# Fitting a nanobody to a thioredoxin-like domain

How can one binder suit a surface where exposed hydrophobic side chains lie among charged and polar groups? Covering the former releases water favorably, while burying the latter is costly unless they find partners. This site, on a bacterial thioredoxin-like fold domain-containing protein, presents that mixture across helices and loops.

Target: MHVIEVLGSGCQKCQYVEKIVREVVHEAGLEAEVRHVTDYAEIASRGVLSTPGLVIDGTVVMAGRIPTRDQVAAWLGIG

Starting nanobody: QVQLVETGGGLVQAGGSLRLSCAASGNTFIFDINGWFRQAPGKQRELVAAILPGGRIVYADSVKGRFTISRDNTKGSVYLQMNSLKPEDTAVYYCAAVDDKDGYADELYWGRGTQVTVSS

The two are predicted to dock like this:
Amino acid sequence: MHVIEVLGSGCQKCQYVEKIVREVVHEAGLEAEVRHVTDYAEIASRGVLSTPGLVIDGTVVMAGRIPTRDQVAAWLGIG
Amino acid sequence: QVQLVETGGGLVQAGGSLRLSCAASGNTFIFDINGWFRQAPGKQRELVAAILPGGRIVYADSVKGRFTISRDNTKGSVYLQMNSLKPEDTAVYYCAAVDDKDGYADELYWGRGTQVTVSS
Repeated sequence: MHVIEVLGSGCQKCQYVEKIVREVVHEAGLEAEVRHVTDYAEIASRGVLSTPGLVIDGTVVMAGRIPTRDQVAAWLGIG
Repeated sequence: QVQLVETGGGLVQAGGSLRLSCAASGNTFIFDINGWFRQAPGKQRELVAAILPGGRIVYADSVKGRFTISRDNTKGSVYLQMNSLKPEDTAVYYCAAVDDKDGYADELYWGRGTQVTVSS
């Protein structure tokens, strides 16, 4: 089971990243917990200042941009 | 274009102190979010300290109690006071700033970095 954290304080870009992540997970049939981390102190503790950020299984894979579906799939080992 | 400039790096003995400063070039700019990062050779860049919206401050566990971040909103300067320095604090230190308008961090500004070397 993957643990995926979307980092951001509720912005539209952050919500869009969460949507992409959930769609990729669903389409691949993966078991994953998707969390949206909105507390900026917790976001900063992960080493991210620029949102949206994406953490997959404890690793920050992206910050300050919107990923493509293919990037998300690759980070999850699907592509 | 906003340019962040770090000063105050250098060589210091273990147990010593340094104070890093960061300011935007040109006009005084005041950012809602300010941070210091560091990167040692062969390691990933890591957050050292940050000032968050509302003035909330966070530190990496490895520097807590030894380092202090502060900001002078009159000058637009951000500081990192580094006390009780250890050889493992040796790194290039980068200041960073974000204008987190509406919870939206569209642009992250970086300085070019300043070397801090801690020896015995």

All structures, and the outcomes judged from their interfaces, are computed rather than measured. Numbering is sequential along each chain, not by an antibody scheme.

## 1. G103Y, A105P and L108M

Q: What do these three CDR3 mutations do to the starting design?

A: They bring a predicted gain and become the running best. The start has no reliable placement, but now Y103 rests against target Q12, P105 against target P52, G64, R65 and I66, and M108 against target L49 and S50. This candidate cannot apportion the credit.

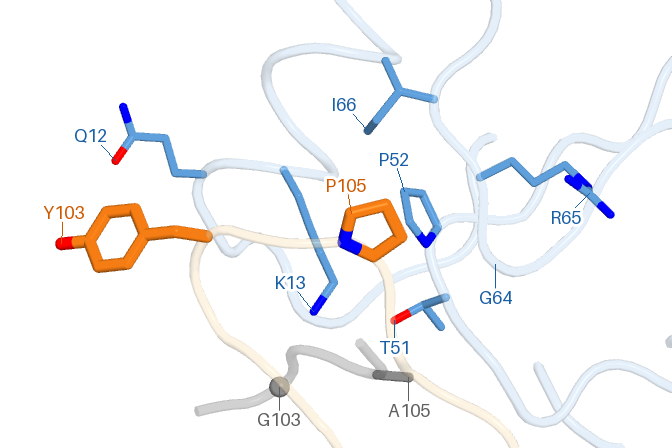
A105P and G103Y near target Q12, P52 and I66, with the old binder overlaid on the new pose, old side chains gray, new ones orange and target residues blue. The close-ups each come from a single predicted structure, whose polar contacts are dashed; only those that persist from model to model count as bonds in the text.

## 2. M108L

Q: What happens when CDR3 position 108 returns to leucine?

A: Predicted affinity falls, so M108 stays. Methionine lies against target L49 and S50, whereas leucine leaves the binding arrangement uncertain. A flexible, unbranched chain may fit here better than a branched one.

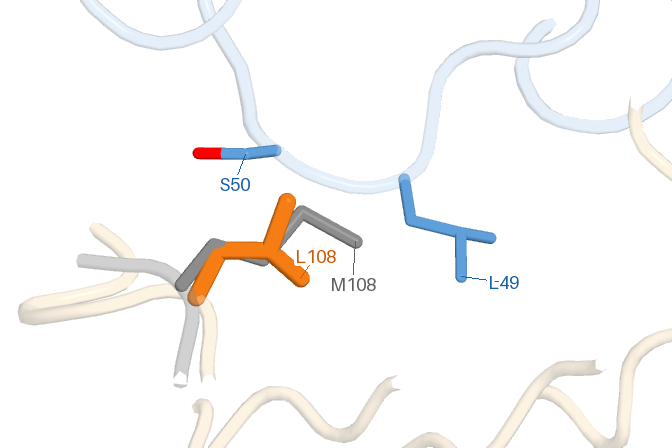
M108L beside target L49 and S50.

## 3. L52V and K101D

Q: How does L52V in CDR2 fare with K101D in CDR3?

A: The pair is superior by the score and is carried forward. L52 contacts target Y40, A41 and A44; the smaller valine keeps only Y40, while binder V58 picks up A44. Position 101 retains its backbone hydrogen bond to target K13, and binder D102 adds another. Removing a positive charge near that lysine may help, but neither mutation is isolated.

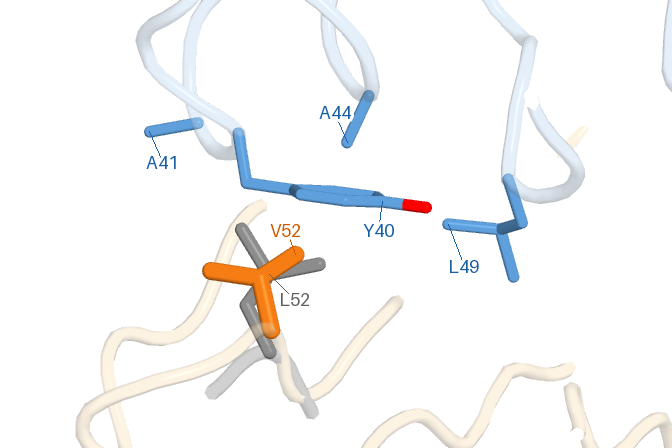
L52V with target Y40, A41, A44 and L49.

## 4. Y103R

Q: What follows from arginine at CDR3 position 103?

A: The ranking is essentially unchanged, and Y103 remains. Arginine lies against target Q12 as tyrosine does and adds a hydrogen bond, which may only repay the cost of shedding water.

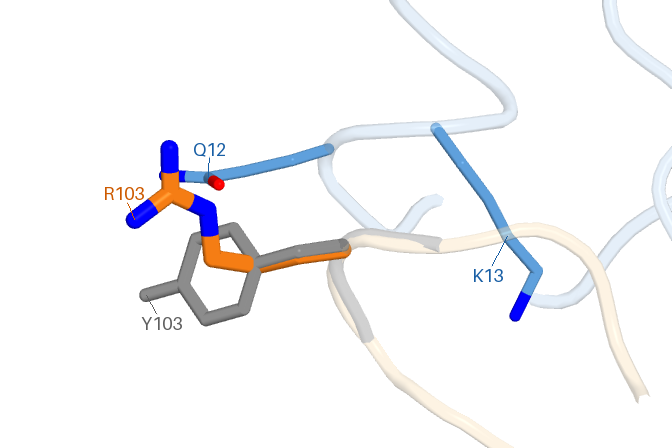
Y103R near target Q12 and K13.

## 5. P53S, R56V and Y103I

Q: What comes of P53S and R56V in CDR2, plus Y103I in CDR3?

A: Predicted binding is weaker, and the running best stands. Position 53 loses its packing on target Y40, and position 103 on target Q12, leaving glancing contacts. V56 merely brushes target A41 and cannot replace arginine's salt bridge to target D39. Any of these losses could contribute.

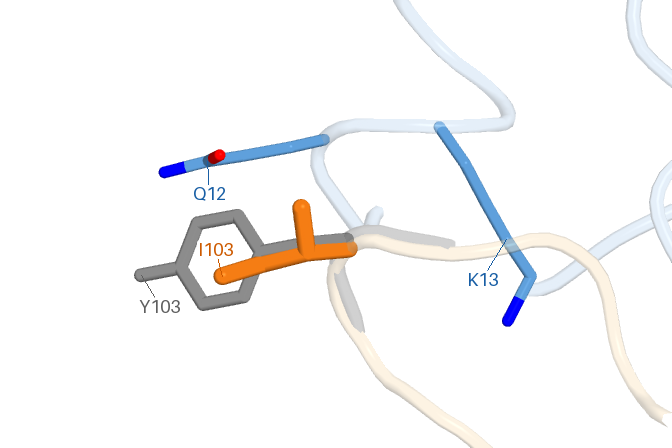
Y103I beside target Q12 and K13.

## 6. D100I

Q: How does isoleucine compare with aspartate at CDR3 position 100?

A: Predicted affinity rises, making this the running best. A salt bridge to target K13 gives way to packing on target Y40, and binder V52 reaches target A41. Hydrogen bonds from binder D102 to target K13 and binder D106 to target Y40 disappear. Covering the aromatic ring apparently outweighs these polar losses.

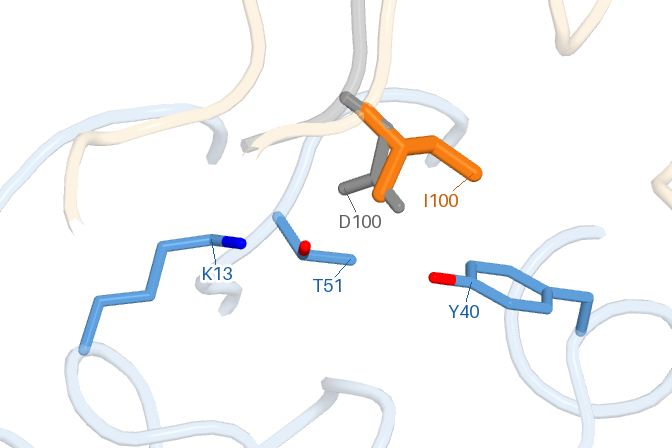
D100I with target K13, Y40 and T51.

## 7. G35W

Q: What does tryptophan do at CDR1 position 35?

A: It causes a large predicted loss and is dropped. Glycine only grazes target L49, and with tryptophan no dependable pose emerges. The bulky ring probably crowds the space that leucine occupies.

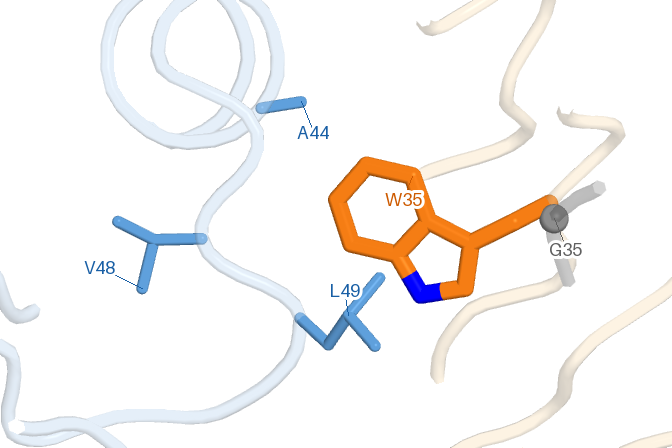
G35W near target A44, V48 and L49.

## 8. Y104W and D106Y

Q: How do these two aromatic mutations in CDR3 perform?

A: The candidate ranks far worse and is set aside. W104 contacts target K13 and I66, where tyrosine only skims K13. Y106 leans on target K13 and T51, but forfeits aspartate's salt bridge to K13 and hydrogen bonds to T51. Binder P105 also loses target P52 and G64. The missing polar network is a plausible cause, though both mutations may matter.

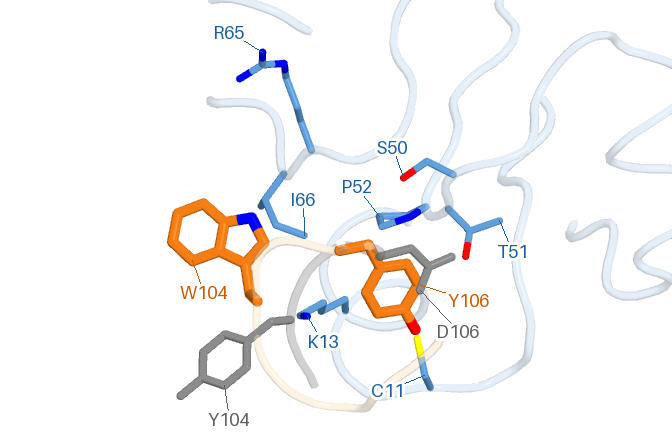
D106Y and Y104W among target K13, T51, P52 and I66.

## 9. I100V

Q: What is the effect of shortening CDR3 position 100?

A: Predicted binding holds about level, and I100 is retained. Valine still covers target Y40, although binder V52 loses target A41. Either branched hydrophobic residue seems sufficient.

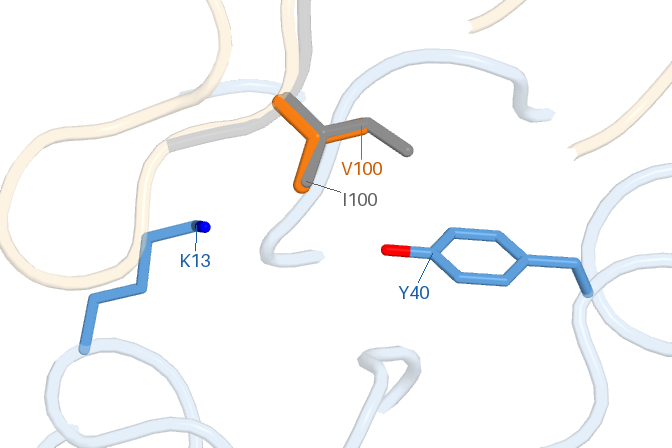
I100V beside target K13 and Y40.

## 10. D106L

Q: What happens with leucine at CDR3 position 106?

A: Predicted affinity falls sharply, so D106 stays. Leucine touches target T51, but the hydrogen bonds there and the salt bridge to target K13 vanish. Binder P105 also loses target P52, G64 and R65. This lone mutation suggests that aspartate's polar network holds the neighboring loop in place.

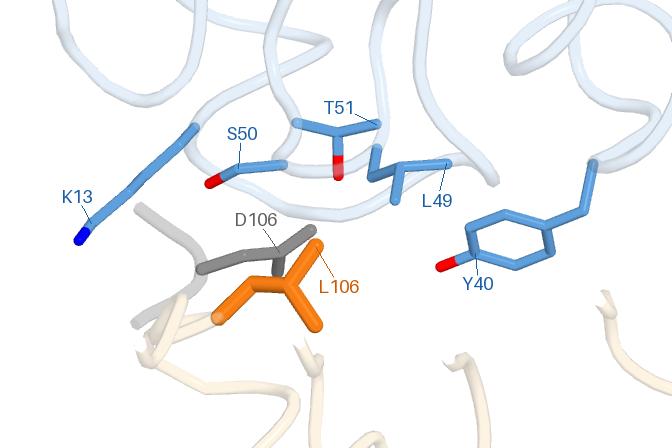
D106L with target K13, S50 and T51.

## 11. P53I, Y104V and P105S

Q: Where does P53I in CDR2, with Y104V and P105S in CDR3, rank?

A: It is far inferior by the score and is discarded. I53 makes less contact with target Y40 than proline does, while V104 gains a backbone hydrogen bond to target K13. S105 trades proline's broad packing for a hydrogen bond to the backbone of target G64, and binder D106 loses its backbone pairing with target T51. Proline's rigidity may be missed, but no mutation is isolated.

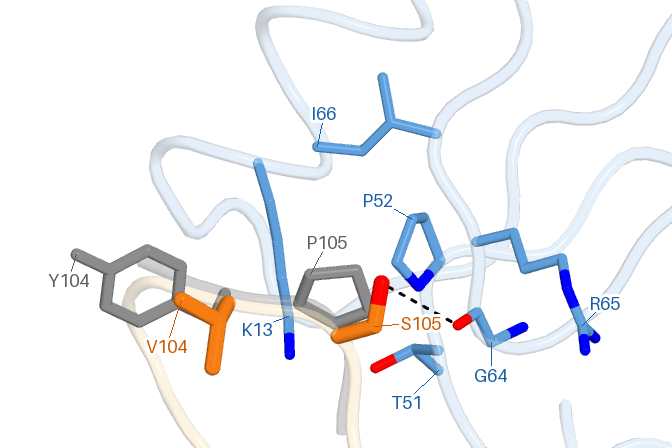
P105S and Y104V near target K13, P52, G64 and I66.

## 12. V98I, Y104H and D106N

Q: How does this CDR3 trio compare with the running best?

A: Predicted binding is much weaker, and none is kept. I98 preserves contact with target L49 and S50, and H104 adds a backbone hydrogen bond to target K13. Neutral N106 still hydrogen-bonds to target T51 but loses the salt bridge, while binder P105 sheds most of its contacts. Charge at 106 probably matters, although the accompanying mutations cloud that inference.

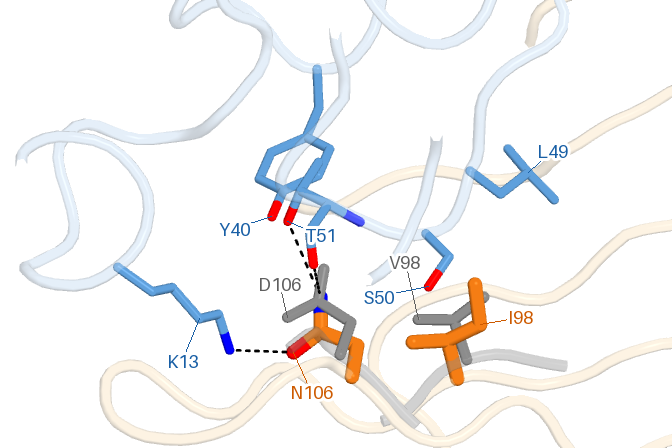
D106N and V98I with target K13, L49, S50 and T51.

## 13. V52E, Y103Q and D106A

Q: What results from V52E in CDR2 with Y103Q and D106A in CDR3?

A: The predicted loss is large, leaving the running best unchanged. No trustworthy pose remains to explain it. Glutamate puts charge where valine meets target Y40 and A41, glutamine replaces the ring against target Q12, and alanine removes the carboxylate serving target K13 and T51.

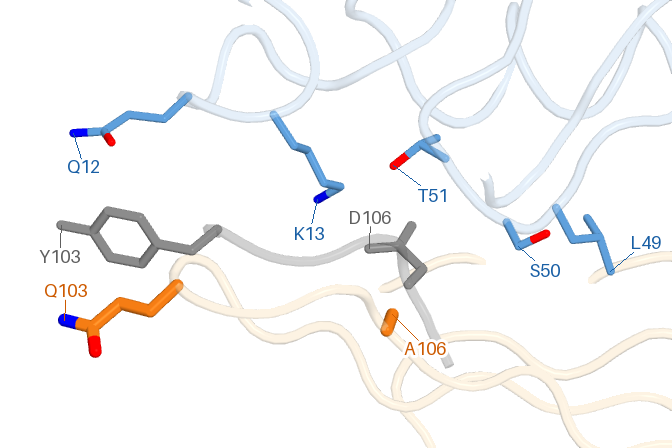
D106A and Y103Q near target Q12, K13 and T51, with the variant overlaid on the earlier design's pose.

## 14. V98S, D101W and Y103N

Q: What do these CDR3 mutations do together?

A: They rank far worse and are not adopted. The pose shifts, with W101 meeting target Y40 instead of hydrogen-bonding to target K13. S98 and N103 make no lasting contact, giving up target L49, S50 and Q12. Binder D106 also loses its salt bridge, so the damage extends beyond the mutated positions.

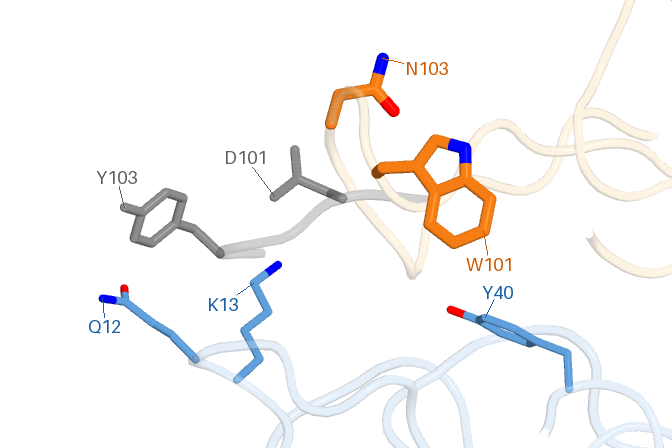
D101W and Y103N with target Q12, K13 and Y40.

## 15. I33F and Y104F

Q: How does phenylalanine fare at CDR1 position 33 and CDR3 position 104?

A: Predicted affinity drops steeply, and both are rejected. I33 sits against target Y40 and L49 and Y104 grazes target K13, but the candidate cannot be placed reliably. Crowding at 33 is plausible, though losing the hydroxyl at 104 could contribute.

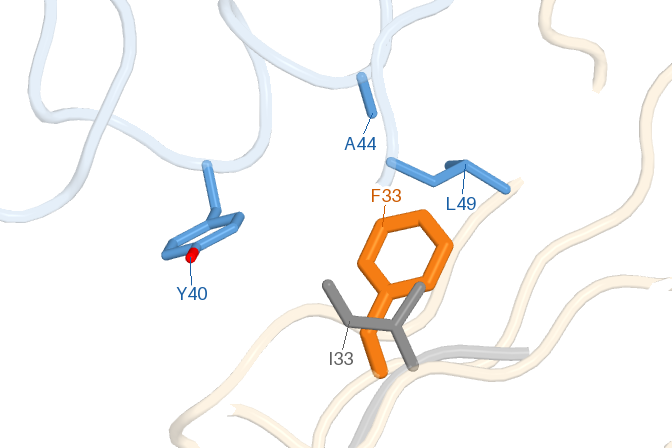
I33F near target Y40, A44 and L49.

## 16. D101A

Q: What changes with alanine at CDR3 position 101?

A: The ranking scarcely moves, and D101 stays. The hydrogen bond to target K13 survives because it uses the binder's backbone, and binder D102 regains its own. The negative charge at 101 appears dispensable.

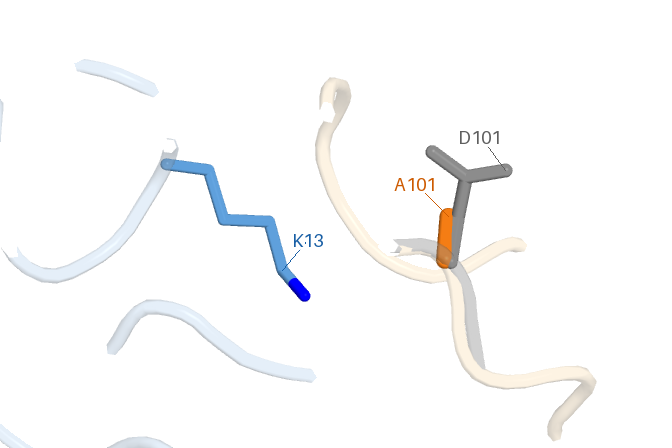
D101A beside target K13.

## What the target wants

Candidate 6 is the overall best. It ranks far better than the start, has a confidently predicted interface, and carries L52V, D100I, K101D, G103Y, A105P and L108M.

Final nanobody: QVQLVETGGGLVQAGGSLRLSCAASGNTFIFDINGWFRQAPGKQRELVAAIVPGGRIVYADSVKGRFTISRDNTKGSVYLQMNSLKPEDTAVYYCAAVDIDDYYPDEMYWGRGTQVTVSS

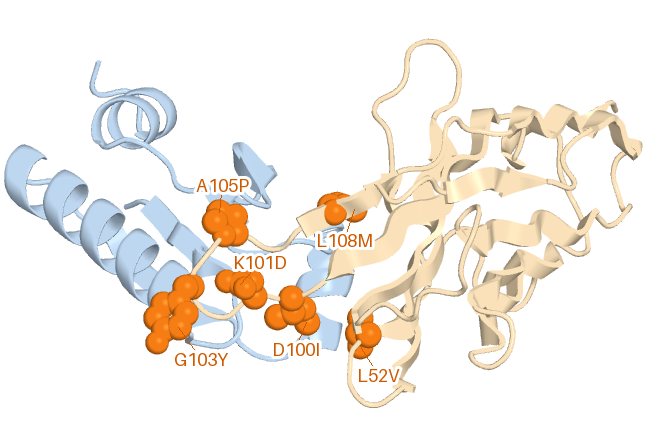
The final complex, with the target pale blue, the binder pale orange and side chains that differ from the start as orange spheres.

The predictions favor hydrophobic cover for two target residues. Target L49 is surrounded by binder I33, A50, V98, M108 and framework F37 and L47. Target Y40 meets binder I33, V52, P53 and isoleucine or valine at 100.

Among polar contacts, the clearest preference is aspartate at binder position 106, engaging target K13 and T51. Binder R56 pairing with target D39, and P105 nestling against target P52 and G64 through I66, also look worth keeping, though neither is tested alone. Binder position 103 accepts tyrosine or arginine against target Q12, and 101 accepts aspartate or alanine.

The predictions argue against great bulk at binder position 35, leucine at 108, aspartate at 100, and giving up the carboxylate at 106.